A binder for the DUF721 domain-containing protein of Hydrocarboniphaga faces a chemically mixed site. Across its helices, strands and loops, greasy side chains lie among charged and polar ones, so a partner must cover the former while accommodating the latter. The structures described here, and the effect of each sequence change, are computed rather than measured.

The target sequence is: MHDDAVSLIGTLRQQPHPLRDLIERAERISALDNALRQWTQEPWFQSIRLANIRGDTVVLFASNAAALVPLRYRQQELLSFLRDSLKLSCTRLETKVRLSVNRRFTRV

The starting design, a 63-residue minibinder with three helices, is: PSAVEMLKAIVKERISDPEIRRKFNDFLDEQGKKMTEKQLRGNLAGFDHILKKAAIYLEAEAQ

Predicted complex (target, then binder):
């Protein structure tokens, strides 16, 4: 693969238009989700993704309902990590189960 | 398929909003005039990664 530093996403960020704003928000959320991986290494947490931040609420998507049980049990620990380590001004978590309609996790 | 077509297939898979799809497709057509096939193919994984995150963000915004 030729890797000469030409980046489609980098090019998008060079111009003011709606795709730039979308990409920047998505990248911010992705960076926070990556940092969130530091909180716990337990396998169930691999099903939990940070999807958005709205005001004082962090929105999480769970890819299966089983992950909600350990998540709810440890909710206050997670909020403390989000505030202390990620510096978010959050007091609530909102979790939704999201079974991806096109996510079968096939590697076709 | 050409690299631009492969990138557009990613847009179709990840993005459901037709206006956002159209904007991405126009951007990809423009970049296809400026970048080699090798350069574009090198972007497949990174582009898919970011669009997957964008899809999650857009879904969360819609609620």
């Amino acid at each position: 693969m030729h890797d000469d530093a030409v980046s489609l996403i980098g090019t998008l960020r060079q111009q003011p238009h709606p795709l730039r704003d979308l990409i920047e928000r998505a990248e911010r959320i992705s960076a926070l989700d990556n940092a969130l991986r530091q909180w716990t290494q337990e396998p169930w947490f691999q099903s939990i993704r940070l999807a958005n931040i709205r005001g004082d609420t962090v929105v999480l998507f769970a890819s299966n309902a089983a992950a909600l049980v350990p998540l709810r049990y440890r909710q206050q620990e997670l909020l403390s990590f989000l505030r202390d380590s990620l510096k978010l001004s959050c007091t609530r978590l909102e979790t939704k189960v999201r079974l991806s309609v096109n996510r079968r996790f096939t590697r076709v | 398929p050409s690299a631009v077509e492969m990138l557009k297939a990613i847009v179709k898979e990840r993005i459901s909003d037709p206006e956002i799809r159209r904007k991405f497709n126009d951007f990809l057509d423009e970049q296809g005039k400026k970048m080699t096939e090798k350069q574009l193919r090198g972007n497949l994984a990174g582009f898919d990664h970011i669009l997957k995150k964008a899809a999650i963000y857009l879904e969360a915004e819609a609620q």

Every replacement is made in the binder. Each mutant is built from and compared with the parent sequence, meaning the best design up to that point.

What happens with methionine in place of Phe27 and arginine in place of Tyr57? The pair is predicted to weaken binding, so the parent sequence stays. In the second helix, position 27 gives up the target's Leu8 and Thr11, keeps Leu12 and reaches His17. In the third, Tyr57 rests against the target's Leu22 and Asn52 and hydrogen-bonds to Arg25. Arginine hydrogen-bonds to Asn52, but loses Leu22 and brings a positive charge close to Arg25. This mutant alone cannot separate the two effects.

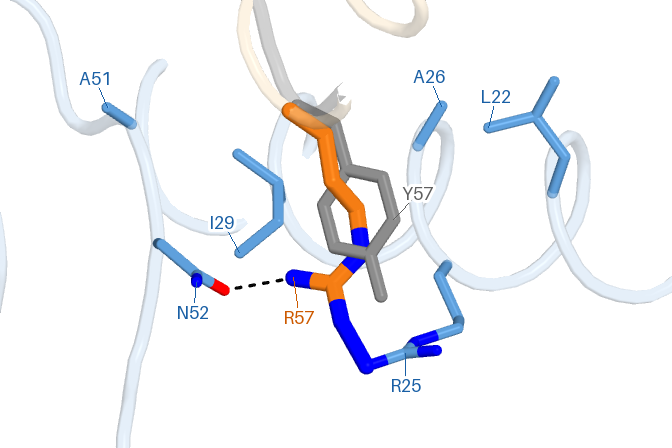
Arginine (orange) in place of Tyr57 (gray), with target residues including Leu22, Arg25 and Asn52 in blue. These views use one predicted model apiece and draw its polar contacts as dashes; the discussion ignores those that don't recur across predictions.

How does the binder fare with aspartate in place of Glu61 and alanine in place of Gln63? The changes are predicted to be harmless, but bring no gain and are not kept. Either acid at position 61 only grazes the target's Asn52. At the binder's tip, alanine still touches the target's Lys96 without glutamine's hydrogen bond, suggesting that this bond matters little.

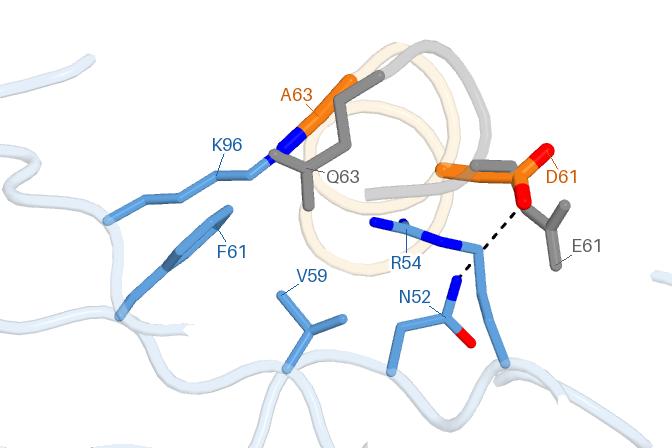
Aspartate in place of Glu61 and alanine in place of Gln63, near the target's Asn52, Arg54 and Lys96.

What follows from leucine in place of Asn43 and tryptophan in place of Glu59? This mutant is predicted to bind worse and is dropped. Both positions lie in the third helix. Asn43 hydrogen-bonds to the target's backbone at Val6 and Leu8, which a leucine side chain cannot do. Glu59 lies against the target's Phe61 and forms a salt bridge with Arg98. Neither new residue holds a steady contact, and the binder shifts on the target. Either replacement, or both, could be responsible.

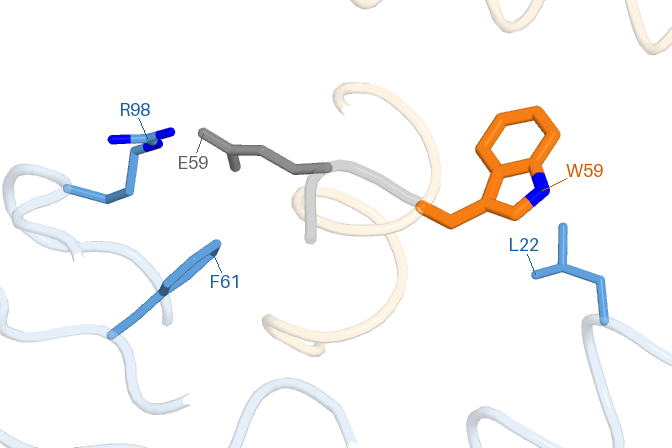
Tryptophan in place of Glu59, with the target's Leu22, Phe61 and Arg98.

What is the effect of methionine in place of Phe47 and lysine in place of Ala60? The mutant scores far below the parent sequence, which stands. Methionine keeps the ring's contacts with the target's Leu8 and Ile9. Ala60 nestles against the target's strand residues Ala51, Asn52 and Phe61, with a backbone hydrogen bond to Arg54. Lysine retains only Phe61 and carries its charge close to Arg54 and Lys96, and the binder shifts. Crowding and repulsion are plausible causes, though two residues change here.

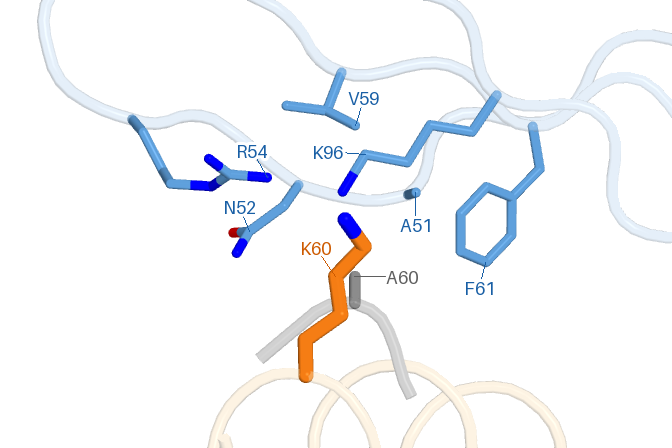
Lysine in place of Ala60, with the target's Ala51, Asn52, Arg54, Phe61 and Lys96.

What does tryptophan in place of Phe27 do? Predicted binding is essentially unchanged, and phenylalanine stays. The larger ring still covers the target's Leu8 and Leu12, trading Thr11 for His17. This patch appears to have room for extra bulk without rewarding it.

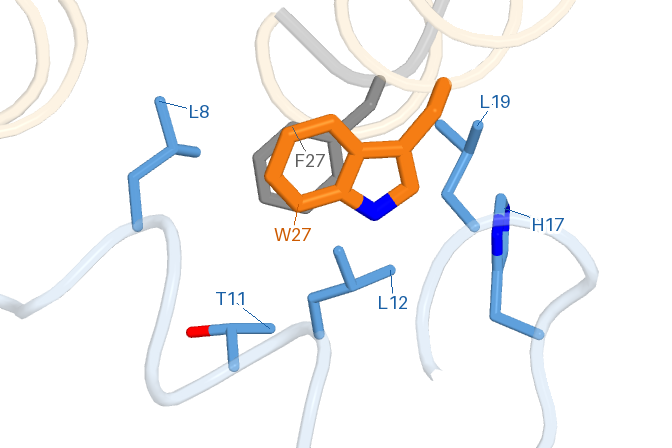
Tryptophan in place of Phe27, beside the target's Leu8, Thr11, Leu12 and His17.

What about methionine in place of Phe47 on its own? It is predicted to be harmless, though it is not adopted. The flexible, greasy chain meets the target's Leu8 and Ile9 just as the ring does. This points to lysine at position 60 as the main source of the large loss when the two are combined.

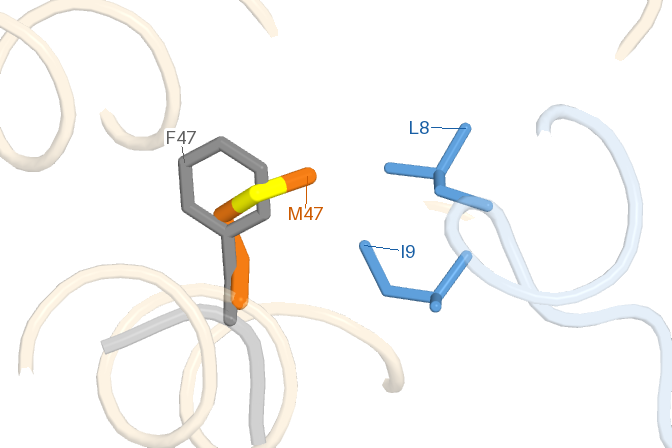
Methionine in place of Phe47, beside the target's Leu8 and Ile9.

And methionine in place of Phe27 on its own? The mutant scores level with the parent sequence, which is retained. Methionine touches the target's Leu12 but lets go of Leu8 and Thr11, apparently at little cost. Suspicion for the earlier loss with this replacement therefore falls on its companion, arginine at position 57.

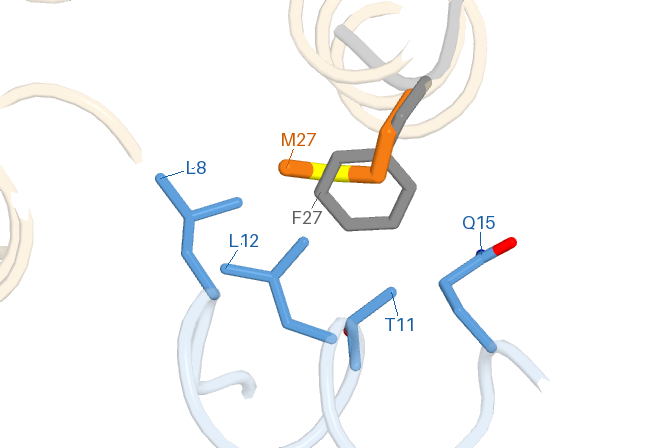
Methionine in place of Phe27, with the target's Leu8, Thr11 and Leu12.

How does glutamine in place of Lys53 affect the design? It is predicted to strengthen binding, and this mutant becomes the parent sequence. Lys53, in the third helix, makes a salt bridge with the target's Asp33 but also sits near the positive Arg49. Neutral glutamine forgoes the bridge and hydrogen-bonds to Arg49 and the backbone of Leu50, keeping contact with Ser30 and adding Ala26. Exchanging repulsion for hydrogen bonds seems to outweigh the lost ion pair.

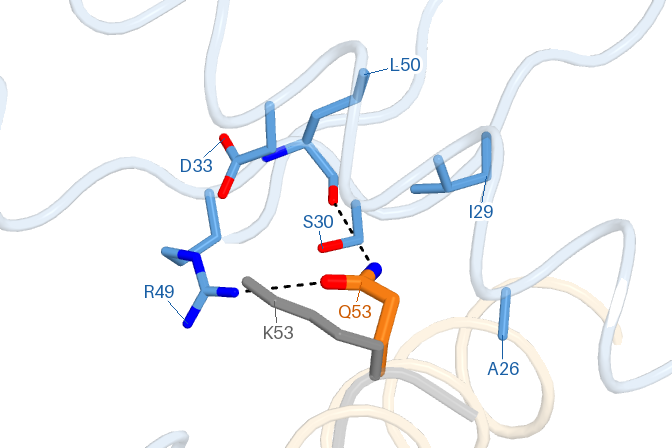
Glutamine in place of Lys53, among the target's Ala26, Ser30, Asp33, Arg49 and Leu50.

What comes of valine in place of Leu40? The predicted effect is negligible, and leucine stays. Early in the third helix, Leu40 merely brushes the target's Leu8, and the shorter valine has no lasting contact. There is probably little to lose here.

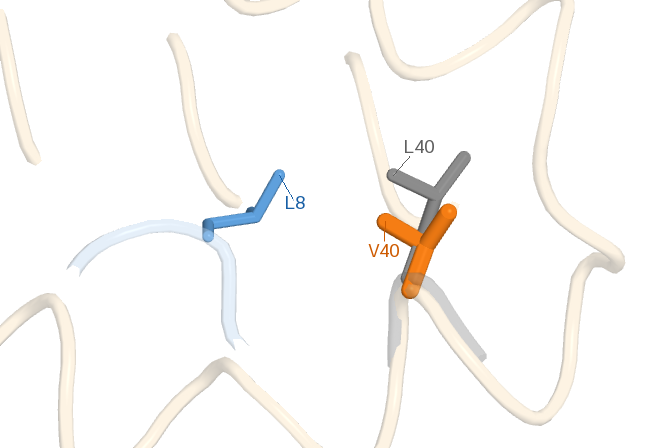
Valine in place of Leu40, near the target's Leu8.

How does proline in place of Ile50 fare? It scores about the same as the parent sequence and is not carried forward. Isoleucine touches the target's Ile9, Ile23 and Glu27, whereas proline reaches only Ile9. Proline also tends to disrupt helices, so the contacts do not explain this tolerance.

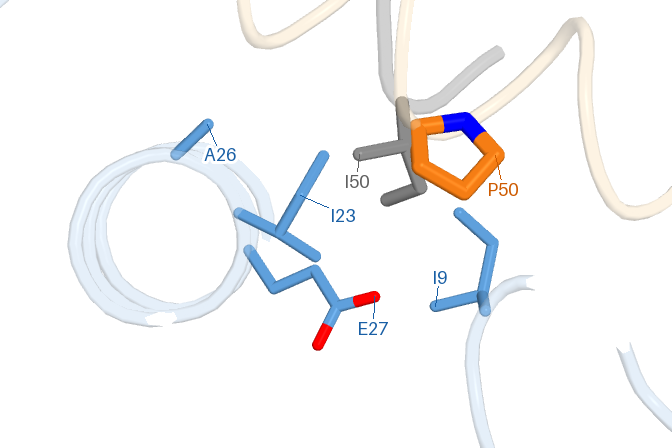
Proline in place of Ile50, with the target's Ile9, Ile23 and Glu27.

What happens with glutamine in place of Asn43 and isoleucine in place of Phe47? Together they are predicted to be neutral, leaving the parent sequence as it is. Glutamine loses the hydrogen bond to the target's Val6 backbone but keeps the one to Leu8, while isoleucine still meets Leu8 and Ile9. Preserving an amide at one position and a greasy group at the other may be enough.

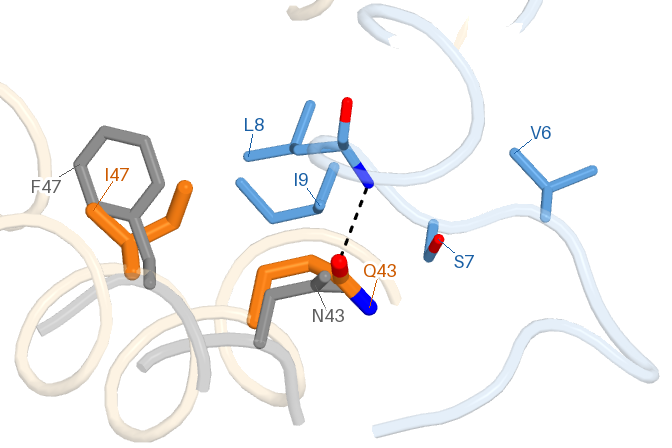
Glutamine in place of Asn43 and isoleucine in place of Phe47, along the target's Val6, Ser7, Leu8 and Ile9.

What is the result of tyrosine in place of Gln53? The mutant is predicted to bind far better and takes over as the parent sequence. Glutamine's hydrogen bonds to the target's Arg49 and Leu50 disappear. Instead, the ring lies along the target helix at Ala26, Ile29, Ser30 and Asp33, and tyrosine hydrogen-bonds to Asp33. The binder's Tyr57 also gains contact with Ile29. Tyrosine probably succeeds by covering more surface and engaging Asp33 without lysine's positive charge.

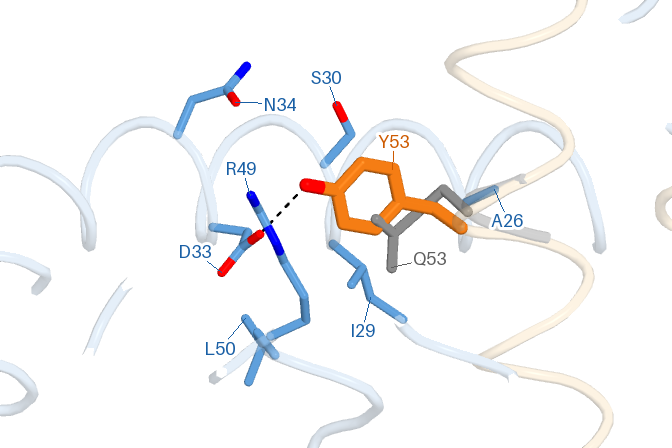
Tyrosine in place of Gln53, with the target's Ala26, Ile29, Ser30, Asp33 and Arg49.

What does arginine in place of Tyr57 do by itself in this background? It is predicted to be very harmful and is discarded. The ring's contacts with the target's Leu22 and Ile29 vanish, and a positive charge again lands beside Arg25. Arginine hydrogen-bonds to the target's Asn52, and the binder's Glu61 swaps its bond to Asn52 for a salt bridge with Arg25. These polar contacts apparently cannot offset the repulsion and lost hydrophobic cover.

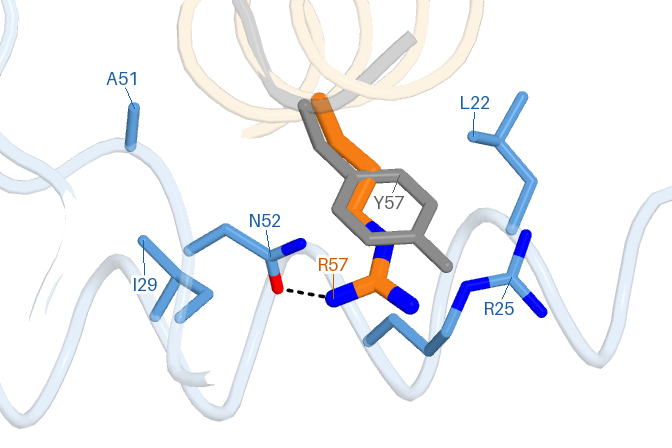
Arginine in place of Tyr57, with the target's Leu22, Arg25, Ile29 and Asn52.

How does the design respond to isoleucine in place of Phe24? Predicted binding hardly moves, and phenylalanine remains. From the second helix, the ring spans the target's Leu19, Leu22 and Ile23, while isoleucine reaches only Leu19. The binder's Ile20 picks up Leu22, which may compensate.

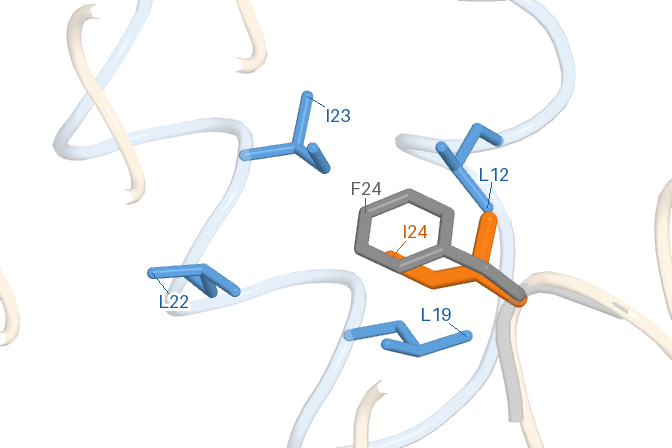
Isoleucine in place of Phe24, with the target's Leu19, Leu22 and Ile23.

What follows from tyrosine in place of Ala54? It is predicted to weaken binding sharply, so alanine stays. Both residues touch the target's Leu22, but with tyrosine present the binder's Tyr57 and Leu58 lose that leucine, and Tyr57 loses Ile29 too. The bulky ring probably props the third helix away where a methyl group lets it sit close.

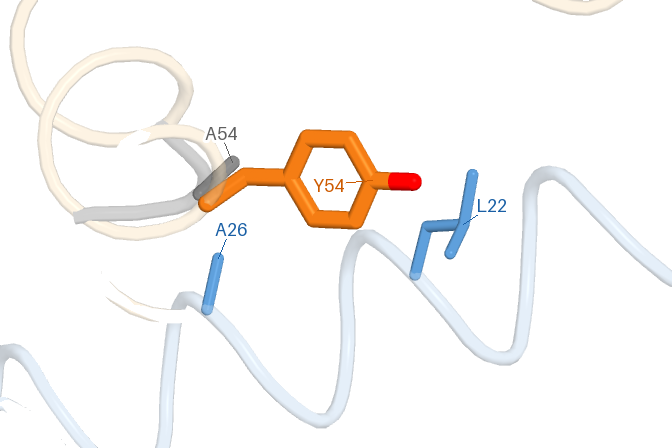
Tyrosine in place of Ala54, beside the target's Leu22 and Ala26.

What about valine in place of Ile56 and tryptophan in place of Tyr57? This mutant scores below the parent sequence and is set aside. Valine keeps the target's Ala51 and Phe61 and adds Phe105. Tryptophan keeps Leu22 and Arg25 and hydrogen-bonds to Asn52, but loses Ile29. Arginine at position 57 also misses Ile29 in this background, making that contact a possible factor, although valine may share the blame.

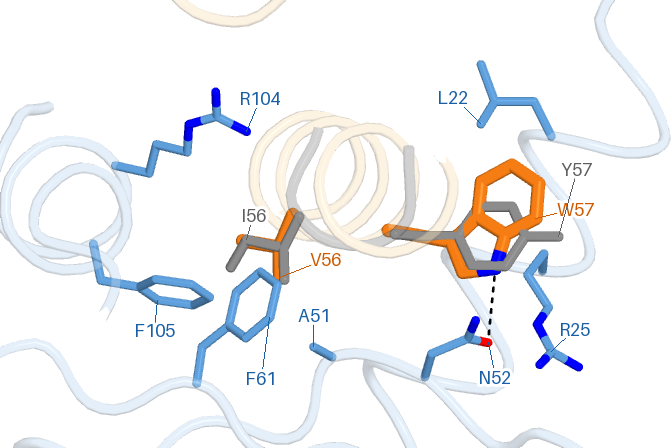
Valine in place of Ile56 and tryptophan in place of Tyr57, with the target's Leu22, Arg25, Ala51, Asn52, Phe61 and Phe105.

What is the effect of arginine in place of Ala55 and serine in place of Ala60? The pair is predicted to be helpful, and both replacements are kept. Ala55 has no stable partner, whereas arginine reaches Ser100 in a target loop. Serine gives up the target's Ala51 but preserves the Phe61 contact and the backbone bond to Arg54, adding a hydrogen bond to Asn52. Unlike lysine, it is small and uncharged. The gain comes despite the binder's Glu59 and Gln63 losing their bonds to the target's Arg98, and cannot be credited to either replacement alone.

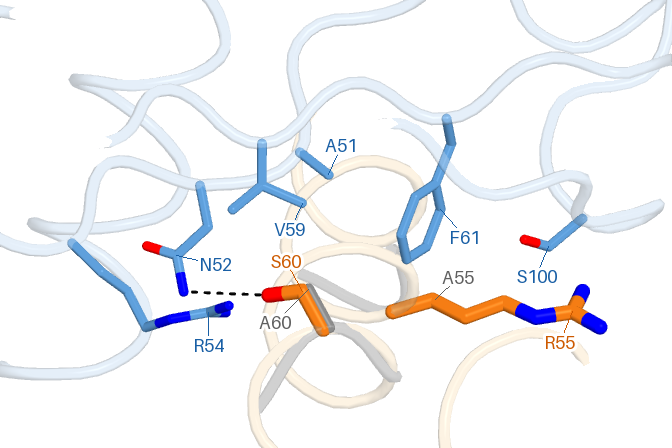
Arginine in place of Ala55 and serine in place of Ala60, with the target's Asn52, Arg54, Phe61 and Ser100.

That mutant is the best design overall. It carries Tyr53, Arg55 and Ser60, scores far above the starting design and has a confidently predicted interface. Its sequence is: PSAVEMLKAIVKERISDPEIRRKFNDFLDEQGKKMTEKQLRGNLAGFDHILKYARIYLESEAQ

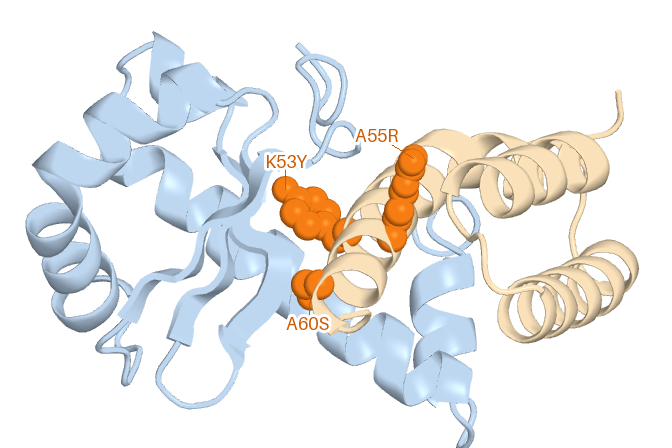
The whole final complex, with the target in pale blue, the binder in pale orange and the side chains that differ from the start as orange spheres.

The predictions favor an interface carried chiefly by the binder's third helix. They favor tyrosine at position 53, lying along the target's Ala26, Ile29 and Ser30 and bonding to Asp33, and tyrosine at 57, covering Leu22, Arg25 and Ile29. Between them, position 54 appears to need a small side chain against the target's Leu22. A small, neutral residue suits position 60 beside the target's strands, with serine there and arginine at 55 favored as a pair.

Elsewhere the predictions are more permissive. Binder positions 24, 27 and 47 accept other hydrophobic side chains against the target's leucines and isoleucines, and an amide at 43 maintains hydrogen bonding to the target's backbone, although its importance is not tested alone. What the predictions disfavor is bulk at position 54 and positive charge beside the target's own: at 53 near Arg49, at 57 near Arg25 and probably at 60 near Arg54 and Lys96.